# Mutating a nanobody against a DUF1707 domain-containing protein

The target was a DUF1707 domain-containing protein from Synechococcaceae cyanobacterium SM2_3_1.

Target sequence: MDIASVRAIVDRALADGKLTAAEHDEIEAAILADGVVTVEEMELLESIAEQVRQGQIELIGPDGRPV

Starting nanobody, numbered sequentially along the chain: QVQLQESGGGLVMTGGSLRLSCAVSGRTSDARVVAWFRQAPGKEREFVSGMFWDSGITYSADSVKDRFTISRDKTKNTVYLQMNSLKPEDTAVYYCAAAQHILYILVGRLENGIYWGQGTQVTVSS

Modelled complex:
């Protein structure tokens, strides 16, 4: 999975305001696939984190509840 | 619950080195990502360096990337932060944090999902 696939997950999460545990697992798997965390991947992760802090995206835990 | 205990802080001269330790106990399955944060007086807590426990893949803030190294000892359930070429601006309370997901760590201030240690003071003098 490449960074474009991660951005698609983020776009969907922005549309409904939620990022599920399964989607978080997909993002982590994509980021770890080449054995390093690149500058682009770090910037994307920080962007997602900021959107969570601003209330644009809610992180949903494995039990279906907000973290 | 996950419990985190930091140690190794202290006073060190500019250019010196220090190694911090974070012992992880309790429900260690919740500690899939372990990270170091720091908080200087009058500033917000900031991310320093983190590691995915199982893979050993690490990432660090640009400001410390070439000076600090995070590592682990699986037999002791302990994470380390080796700090080299220390500068006065590295002076802070250093906190160990653990979570199941990297985004929990990066967001920070989540009510659930992040476990924090008590912190250890690092002071870098000129």
């Amino acid at each position: 999975m490449d960074i474009a696939s991660v951005r698609a997950i983020v776009d969907r999460a922005l549309a409904d305001g939620k990022l599920t545990a399964a989607e978080h697992d997909e993002i982590e798997a994509a980021i770890l696939a080449d054995g390093v965390v690149t500058v682009e991947e770090m910037e994307l992760l920080e962007s997602i984190a900021e959107q969570v802090r601003q209330g644009q995206i809610e992180l949903i835990g494995p039990d279906g509840r907000p973290v | 619950q996950v419990q985190l205990q930091e140690s190794g802080g202290g006073l060190v001269m500019t250019g010196g080195s220090l190694r911090l330790s974070c012992a992880v106990s309790g429900r260690t399955s919740d500690a899939r990502v372990v990270a170091w944060f720091r908080q200087a007086p009058g500033k917000e807590r900031e991310f320093v360096s983190g590691m995915f426990w199982d893979s050993g893949i690490t990432y660090s803030a640009d400001s410390v990337k070439d000076r600090f190294t995070i590592s682990r000892d699986k037999t002791k359930n302990t994470v380390y932060l080796q700090m080299n070429s220390l500068k006065p601006e590295d002076t802070a309370v250093y906190y160990c944090a653990a979570a199941q997901h990297i985004l929990y760590i990066l967001v920070g201030r989540l009510e659930n999902g992040i476990y924090w240690g008590q912190g250890t003071q690092v002071t870098v003098s000129s």

All structures here were computer models of the binder with its target, and all binding outcomes were predictions rather than measurements.

## Step 1: H101Q+I102N

In this binder, H101Q+I102N in CDR3 was predicted to reduce binding, so the starting design remained the baseline, the best design so far. The binder's His101 had hydrogen-bonded to the target's Glu28, whereas glutamine bonded to His24. Ile102 had rested against target Glu28 and Leu45 and made a backbone hydrogen bond to Glu28, but asparagine only grazed the surface. Loosening the hold on Glu28 may have been costly, though neither mutation could be blamed individually.

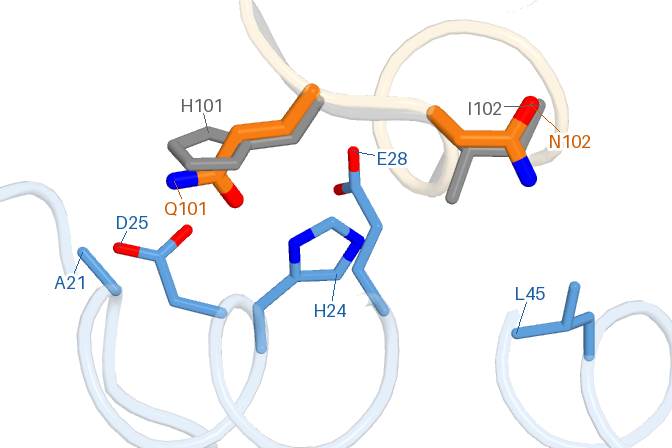
H101Q+I102N near target His24, Glu28 and Leu45, with old side chains in gray, new ones in orange and target residues in blue. These views use one predicted model apiece and draw its polar contacts as dashes; the discussion ignores those that don't recur across predictions.

## Step 2: Y104F

When Y104F was evaluated, the binder was predicted to bind about as strongly as the baseline, and the mutation was not kept. Phenylalanine preserved this CDR3 position's contacts with target Leu59 and Val67 and also reached His24. The tyrosine hydroxyl therefore seemed dispensable beside these nonpolar residues.

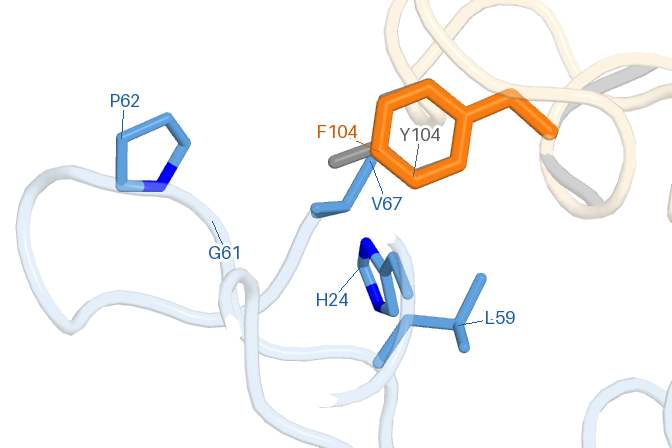
Y104F with target His24, Leu59 and Val67.

## Step 3: I102F+L103Q

I102F+L103Q made predicted binding weaker and was discarded. The binder's Phe102 kept the backbone bond to target Glu28 and lay against Met42 and Leu45. Gln103 hydrogen-bonded to target His24 but gave up leucine's contact with Ile48, while Ile57 in CDR2 lost touch with target Val36. A polar amide may have suited the hydrophobic patch poorly, or the larger ring may have shifted the binder.

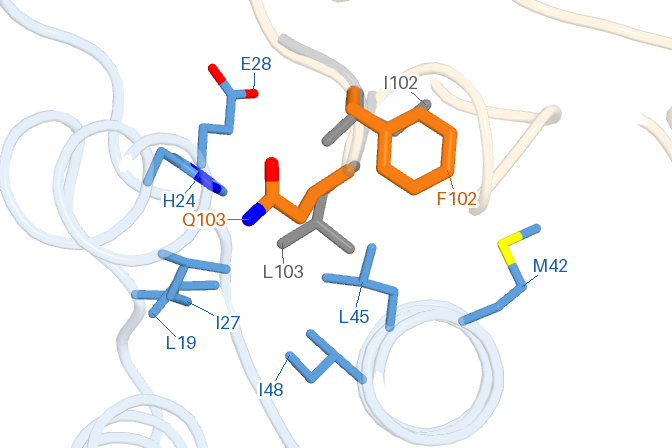
I102F+L103Q with target His24, Glu28, Met42, Leu45 and Ile48.

## Step 4: Q100R+Y104I

As long as Q100R+Y104I was included, the binder was expected to outbind the baseline, and both mutations were carried forward. In CDR3, Gln100 had only brushed target Glu28, whereas arginine reached Pro62 in a target loop. Ile104 kept contact with target Val67 but not Leu59.

The binder's unchanged His101 also gained a hydrogen bond to target Asp25 and contacts with Ala21 and Glu28. The pair may thus have helped by seating CDR3 better against that helix, although this step could not divide the credit.

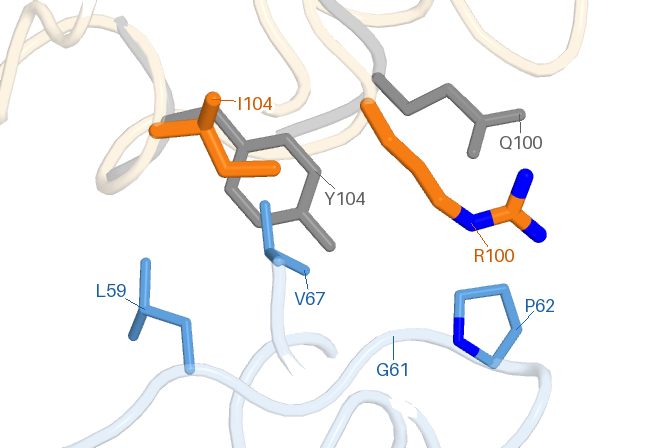
Q100R+Y104I with target Leu59, Pro62 and Val67.

## Step 5: L103P

In this binder, L103P was predicted to reduce binding sharply, and it was rejected. The binder's Leu103 had nestled among target His24, Leu45, Ile48 and Ala49. The proline variant could not be placed reliably on the target, so its contacts were unknown. Proline restricts the backbone and lacks an amide hydrogen, which may have disrupted the shape of CDR3.

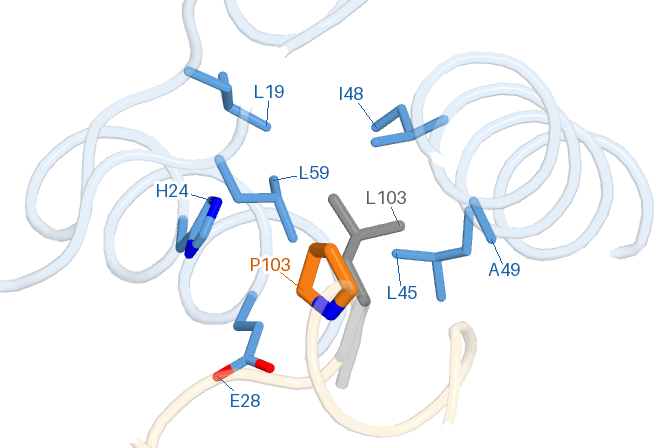
L103P with target His24, Leu45, Ile48 and Ala49.

## Step 6: L106W

Evaluation of L106W gave weaker predicted binding than the baseline, so leucine stayed. Tryptophan retained this CDR3 position's contacts with target Met42 and Leu45 and its backbone bond to Arg53, and added Glu46. Elsewhere, however, the binder's Ile57 lost target Val36, and His101 lost both its contact with Ala21 and a hydrogen bond to His24. The bulky ring probably gained local contact at the expense of the wider fit.

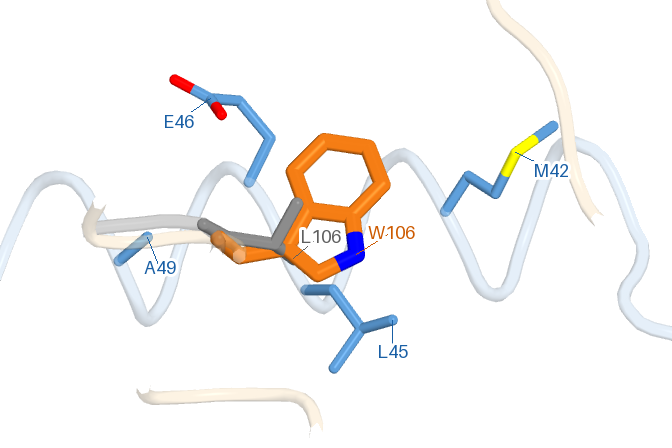
L106W with target Met42, Leu45 and Glu46.

## Step 7: I102R

I102R made predicted binding much weaker and was dropped. The binder's Ile102 had sat against target Glu28 and Leu45, with its backbone bonded to Glu28. Arginine might look like a natural partner for that glutamate, but modeling produced no trustworthy arrangement of the complex. A long, charged side chain was plausibly hard to accommodate beside Leu45.

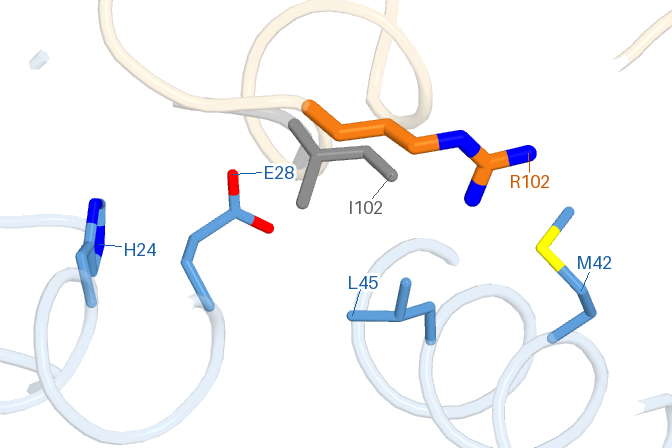
I102R with target Glu28 and Leu45.

## Step 8: L103V

With L103V included, the binder was expected to outbind the baseline, and the mutation was adopted. Valine kept leucine's contacts with target Ile48 and Ala49, gave up His24 and Leu45, and picked up Leu59 on a target strand. The side chain remained hydrophobic, as suited these neighbors, but the contact changes alone did not clearly explain the gain.

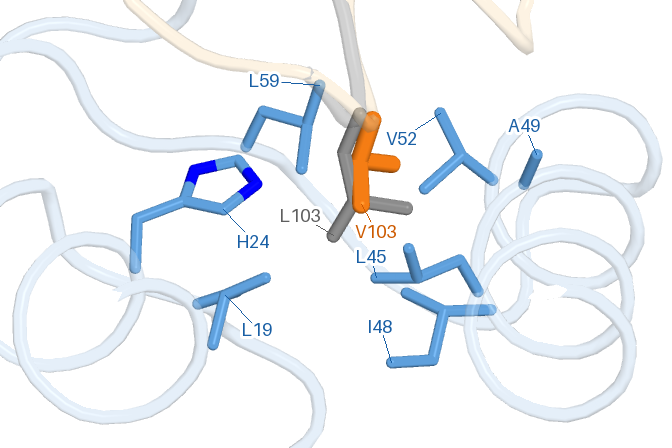
L103V with target Leu45, Ile48, Ala49 and Leu59.

## Step 9: N112Y

In this binder, N112Y left predicted binding essentially unaltered and was not retained. Asn112 in CDR3 had touched target Val67, while tyrosine lay against Val52 and Leu59. The binder's Arg109 gained contact with target Arg53, but Val103 lost Leu59 and Val107 lost its backbone bond to Arg53. These gains and losses appeared to cancel.

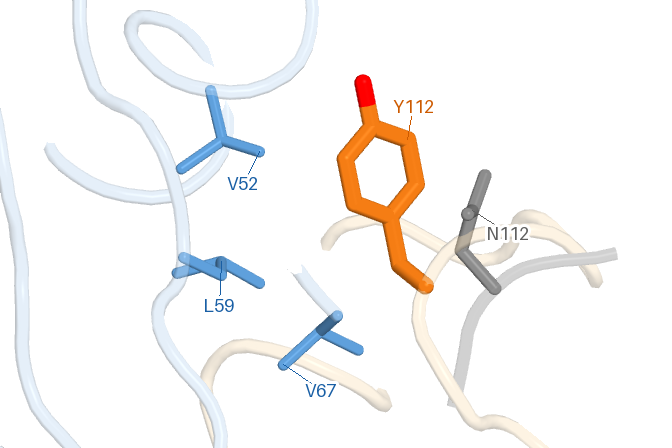
N112Y with target Val52, Leu59 and Val67.

## Step 10: V33Q

When V33Q was evaluated, the binder was predicted to bind more strongly, and it became the new baseline. Val33 in CDR1 had made no lasting contact with the target. Glutamine, longer and able to donate hydrogen bonds, formed one with target Glu28. The binder's Val103 also gained a backbone bond to target His24. The benefit likely came from giving an idle position a polar partner without sacrificing existing contacts.

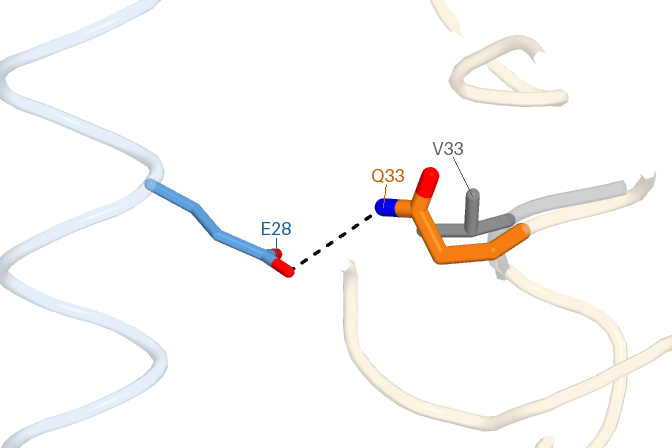
V33Q with target Glu28.

## Step 11: R100Q

R100Q, a return to the original residue, made predicted binding weaker, so arginine stayed. Glutamine lost target Pro62 and only skimmed Glu28. The binder's Val103 also lost its backbone bond to target His24 and its contact with Ala49, and Ile104 parted from Val67. This reversion showed that Arg100 contributed in its own right in this background, perhaps by steadying the loop.

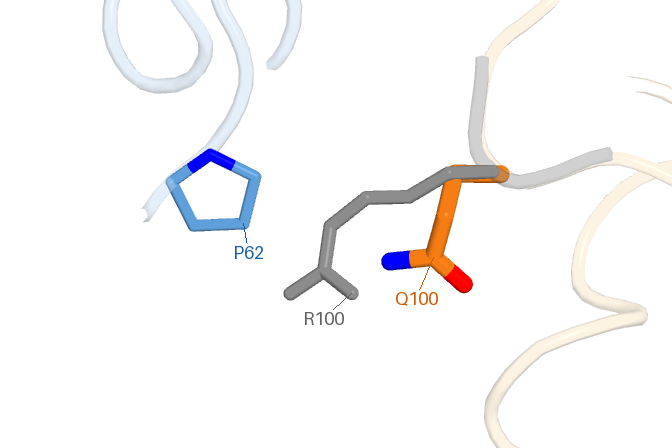
R100Q with target Pro62.

## Step 12: H101V

As long as H101V was included, the binder was expected to fall far short of the baseline, and it was set aside. Valine still touched target His24 and Glu28 but lost histidine's contact with Ala21 and hydrogen bond to Asp25. The binder's Val103 lost its hold on target His24 and Ala49, and Asn112 left Val67. A new salt bridge from the binder's Arg100 to target Asp25 evidently did not compensate.

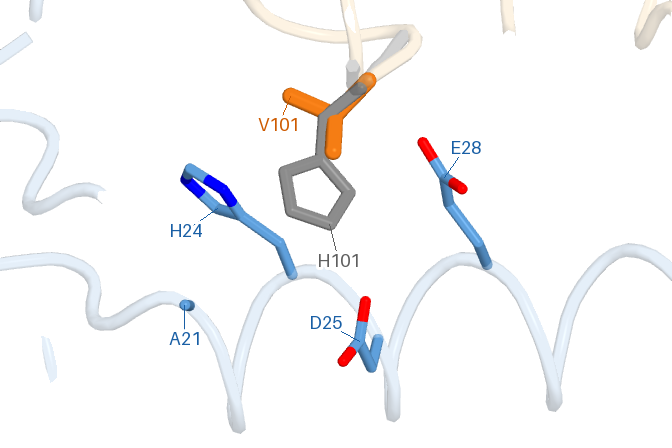
H101V with target Ala21, His24, Asp25 and Glu28.

## Step 13: H101T

In this binder, H101T was predicted to reduce binding greatly, so histidine was retained. Like valine, threonine touched target His24 and Glu28 but missed Ala21 and Asp25, and the binder's Val103 again lost its backbone bond to His24 and contact with Ala49. A hydroxyl on a short side chain was not enough, suggesting that histidine's reach and ring shape mattered along with its polarity.

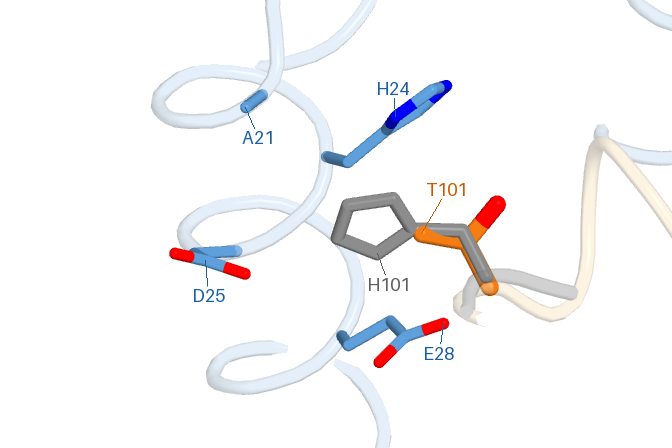
H101T with target Ala21, His24, Asp25 and Glu28.

## Step 14: R100G

Evaluation of R100G gave weaker predicted binding than the baseline, and it was not kept. Glycine lost target Pro62 and had only marginal contact with Glu28, while the binder's Gln33 lost its hydrogen bond to Glu28. Since glutamine had also fallen short here, arginine's length or charge seemed a likelier explanation than glycine's flexibility alone.

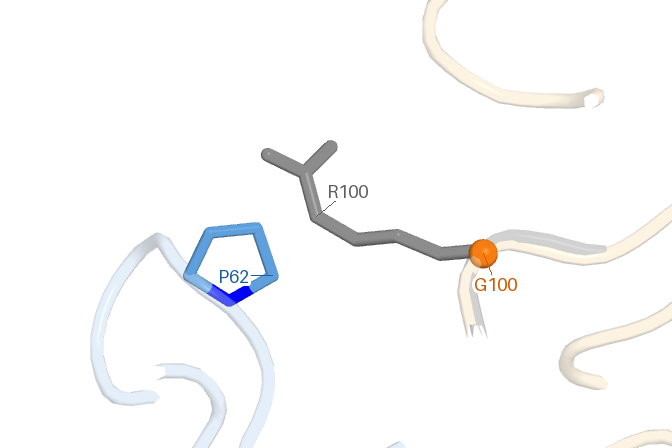
R100G with target Pro62.

## Step 15: N112S

N112S made no appreciable difference to predicted binding, and the baseline stood. The smaller serine all but lost asparagine's contact with target Val67. Together with the tyrosine result, this suggested that binder position 112 contributed little and tolerated quite different sizes.

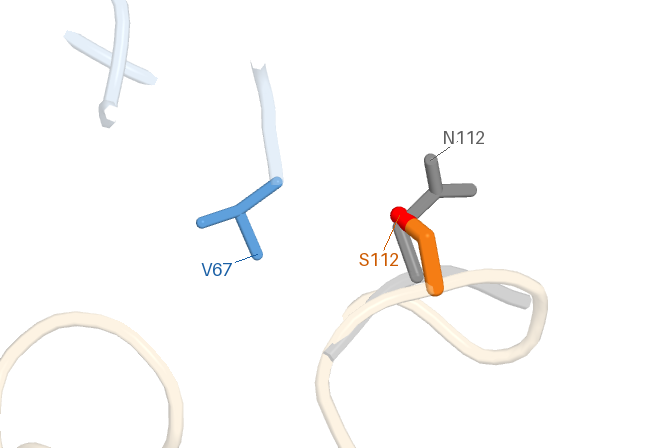
N112S with target Val67.

## Step 16: F52D

With F52D included, the binder was expected to underperform the baseline, so phenylalanine stayed. Phe52 in CDR2 had leaned on target Glu28 and Leu32, but aspartate touched only Leu32. The binder's Gln33 lost its bond to Glu28, His101 lost target Ala21, and the backbone bond from Val103 switched from His24 to Glu28. Aspartate offered less nonpolar surface and probably repelled the nearby glutamate.

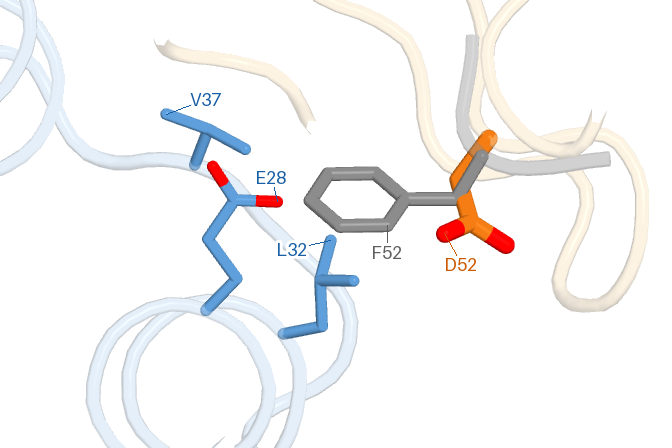
F52D with target Glu28 and Leu32.

## Step 17: I104F+R109F

In this binder, I104F+R109F was predicted to weaken binding severely, and both mutations were rejected. Phe104 added target His24 and Leu59 to the existing Val67 contact. Arg109, also in CDR3, had hydrogen-bonded to the backbone of target Val52, whereas phenylalanine found no stable partner. The binder's Gln33 also lost its bond to target Glu28, and His101 lost Ala21 and Asp25. The missing hydrogen bonds may explain the drop, but neither mutation was tested alone in this background.

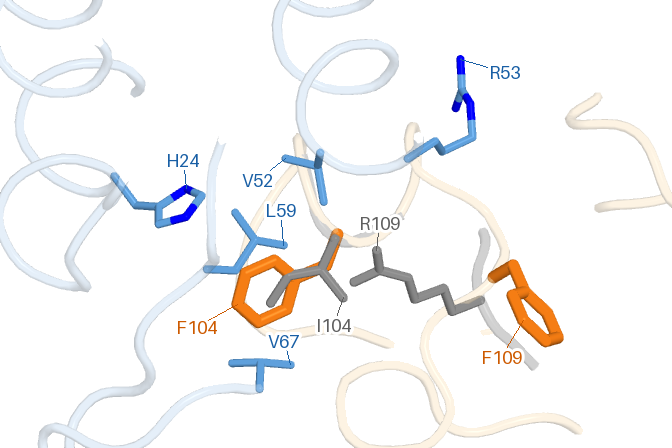
I104F+R109F with target His24, Val52, Leu59 and Val67.

## Step 18: V103L

When the reversion V103L was evaluated, the binder was predicted to bind about as strongly as the baseline, which kept valine. Leucine preserved the backbone bond to target His24 and the contacts with His24, Ile48, Ala49 and Leu59, and added Leu45. Valine's earlier advantage thus seemed to depend on context: with Gln33 present in the binder, either hydrophobic residue served.

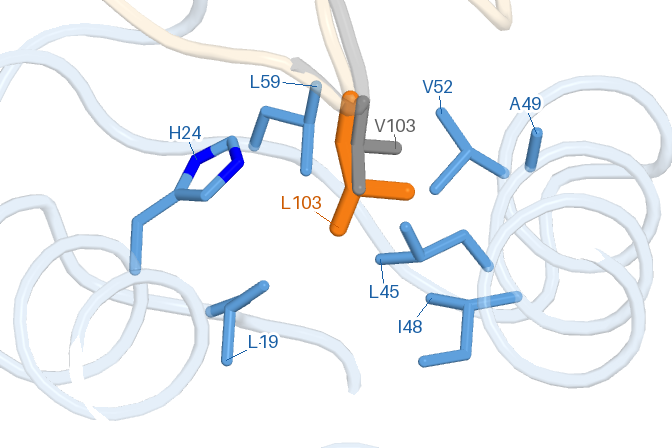
V103L with target His24, Leu45, Ile48, Ala49 and Leu59.

## The final design

The best design carried V33Q+Q100R+L103V+Y104I. It was predicted to bind far more strongly than the starting nanobody, and its interface was modeled with confidence.

Final sequence: QVQLQESGGGLVMTGGSLRLSCAVSGRTSDARQVAWFRQAPGKEREFVSGMFWDSGITYSADSVKDRFTISRDKTKNTVYLQMNSLKPEDTAVYYCAAARHIVIILVGRLENGIYWGQGTQVTVSS

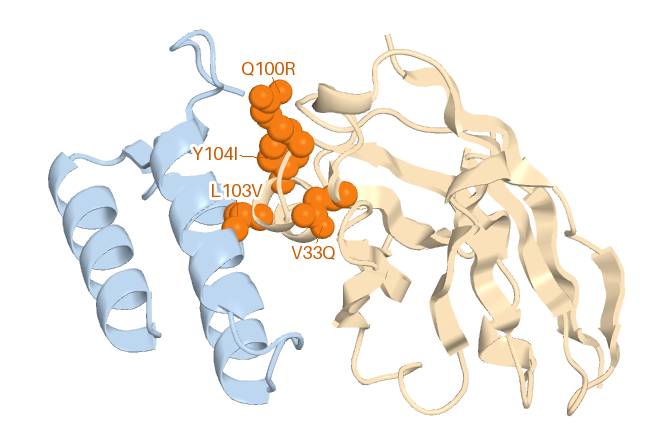
The whole final complex, with the target in pale blue, the binder in pale orange and side chains that differ from the start as orange spheres.

## What the predictions favored

The predictions favored polar partners for the target helix bearing His24, Asp25 and Glu28. The binder's His101 bonded to Asp25, Arg32 formed a salt bridge with it, and Gln33 bonded to Glu28. The backbones of binder residues 102 and 103 added bonds to Glu28 and His24. Arginine was preferred at binder position 100, beside target Pro62.

Against the target's hydrophobic surface from Met42 to Val52, the models favored moderately sized aliphatic side chains: Ile102, valine or leucine at 103, and Leu106, accompanied by the untested Val107. The binder's Phe52, Ile57 and Tyr59 covered target Leu32, Val36 and Met42, and Ile104 met Val67. Further hydrogen bonds tied the backbones of binder residues 106 and 107 to target Arg53, and the binder's Arg109 to the backbone of Val52. Binder position 112 was permissive.

The predictions argued against short branched residues at binder position 101, arginine at 102, proline at 103, tryptophan at 106 and aspartate at 52. Larger side chains often added local contacts without improving predicted binding, so the models favored mutations that also preserved the hydrogen bonds around the target's His24, Asp25 and Glu28.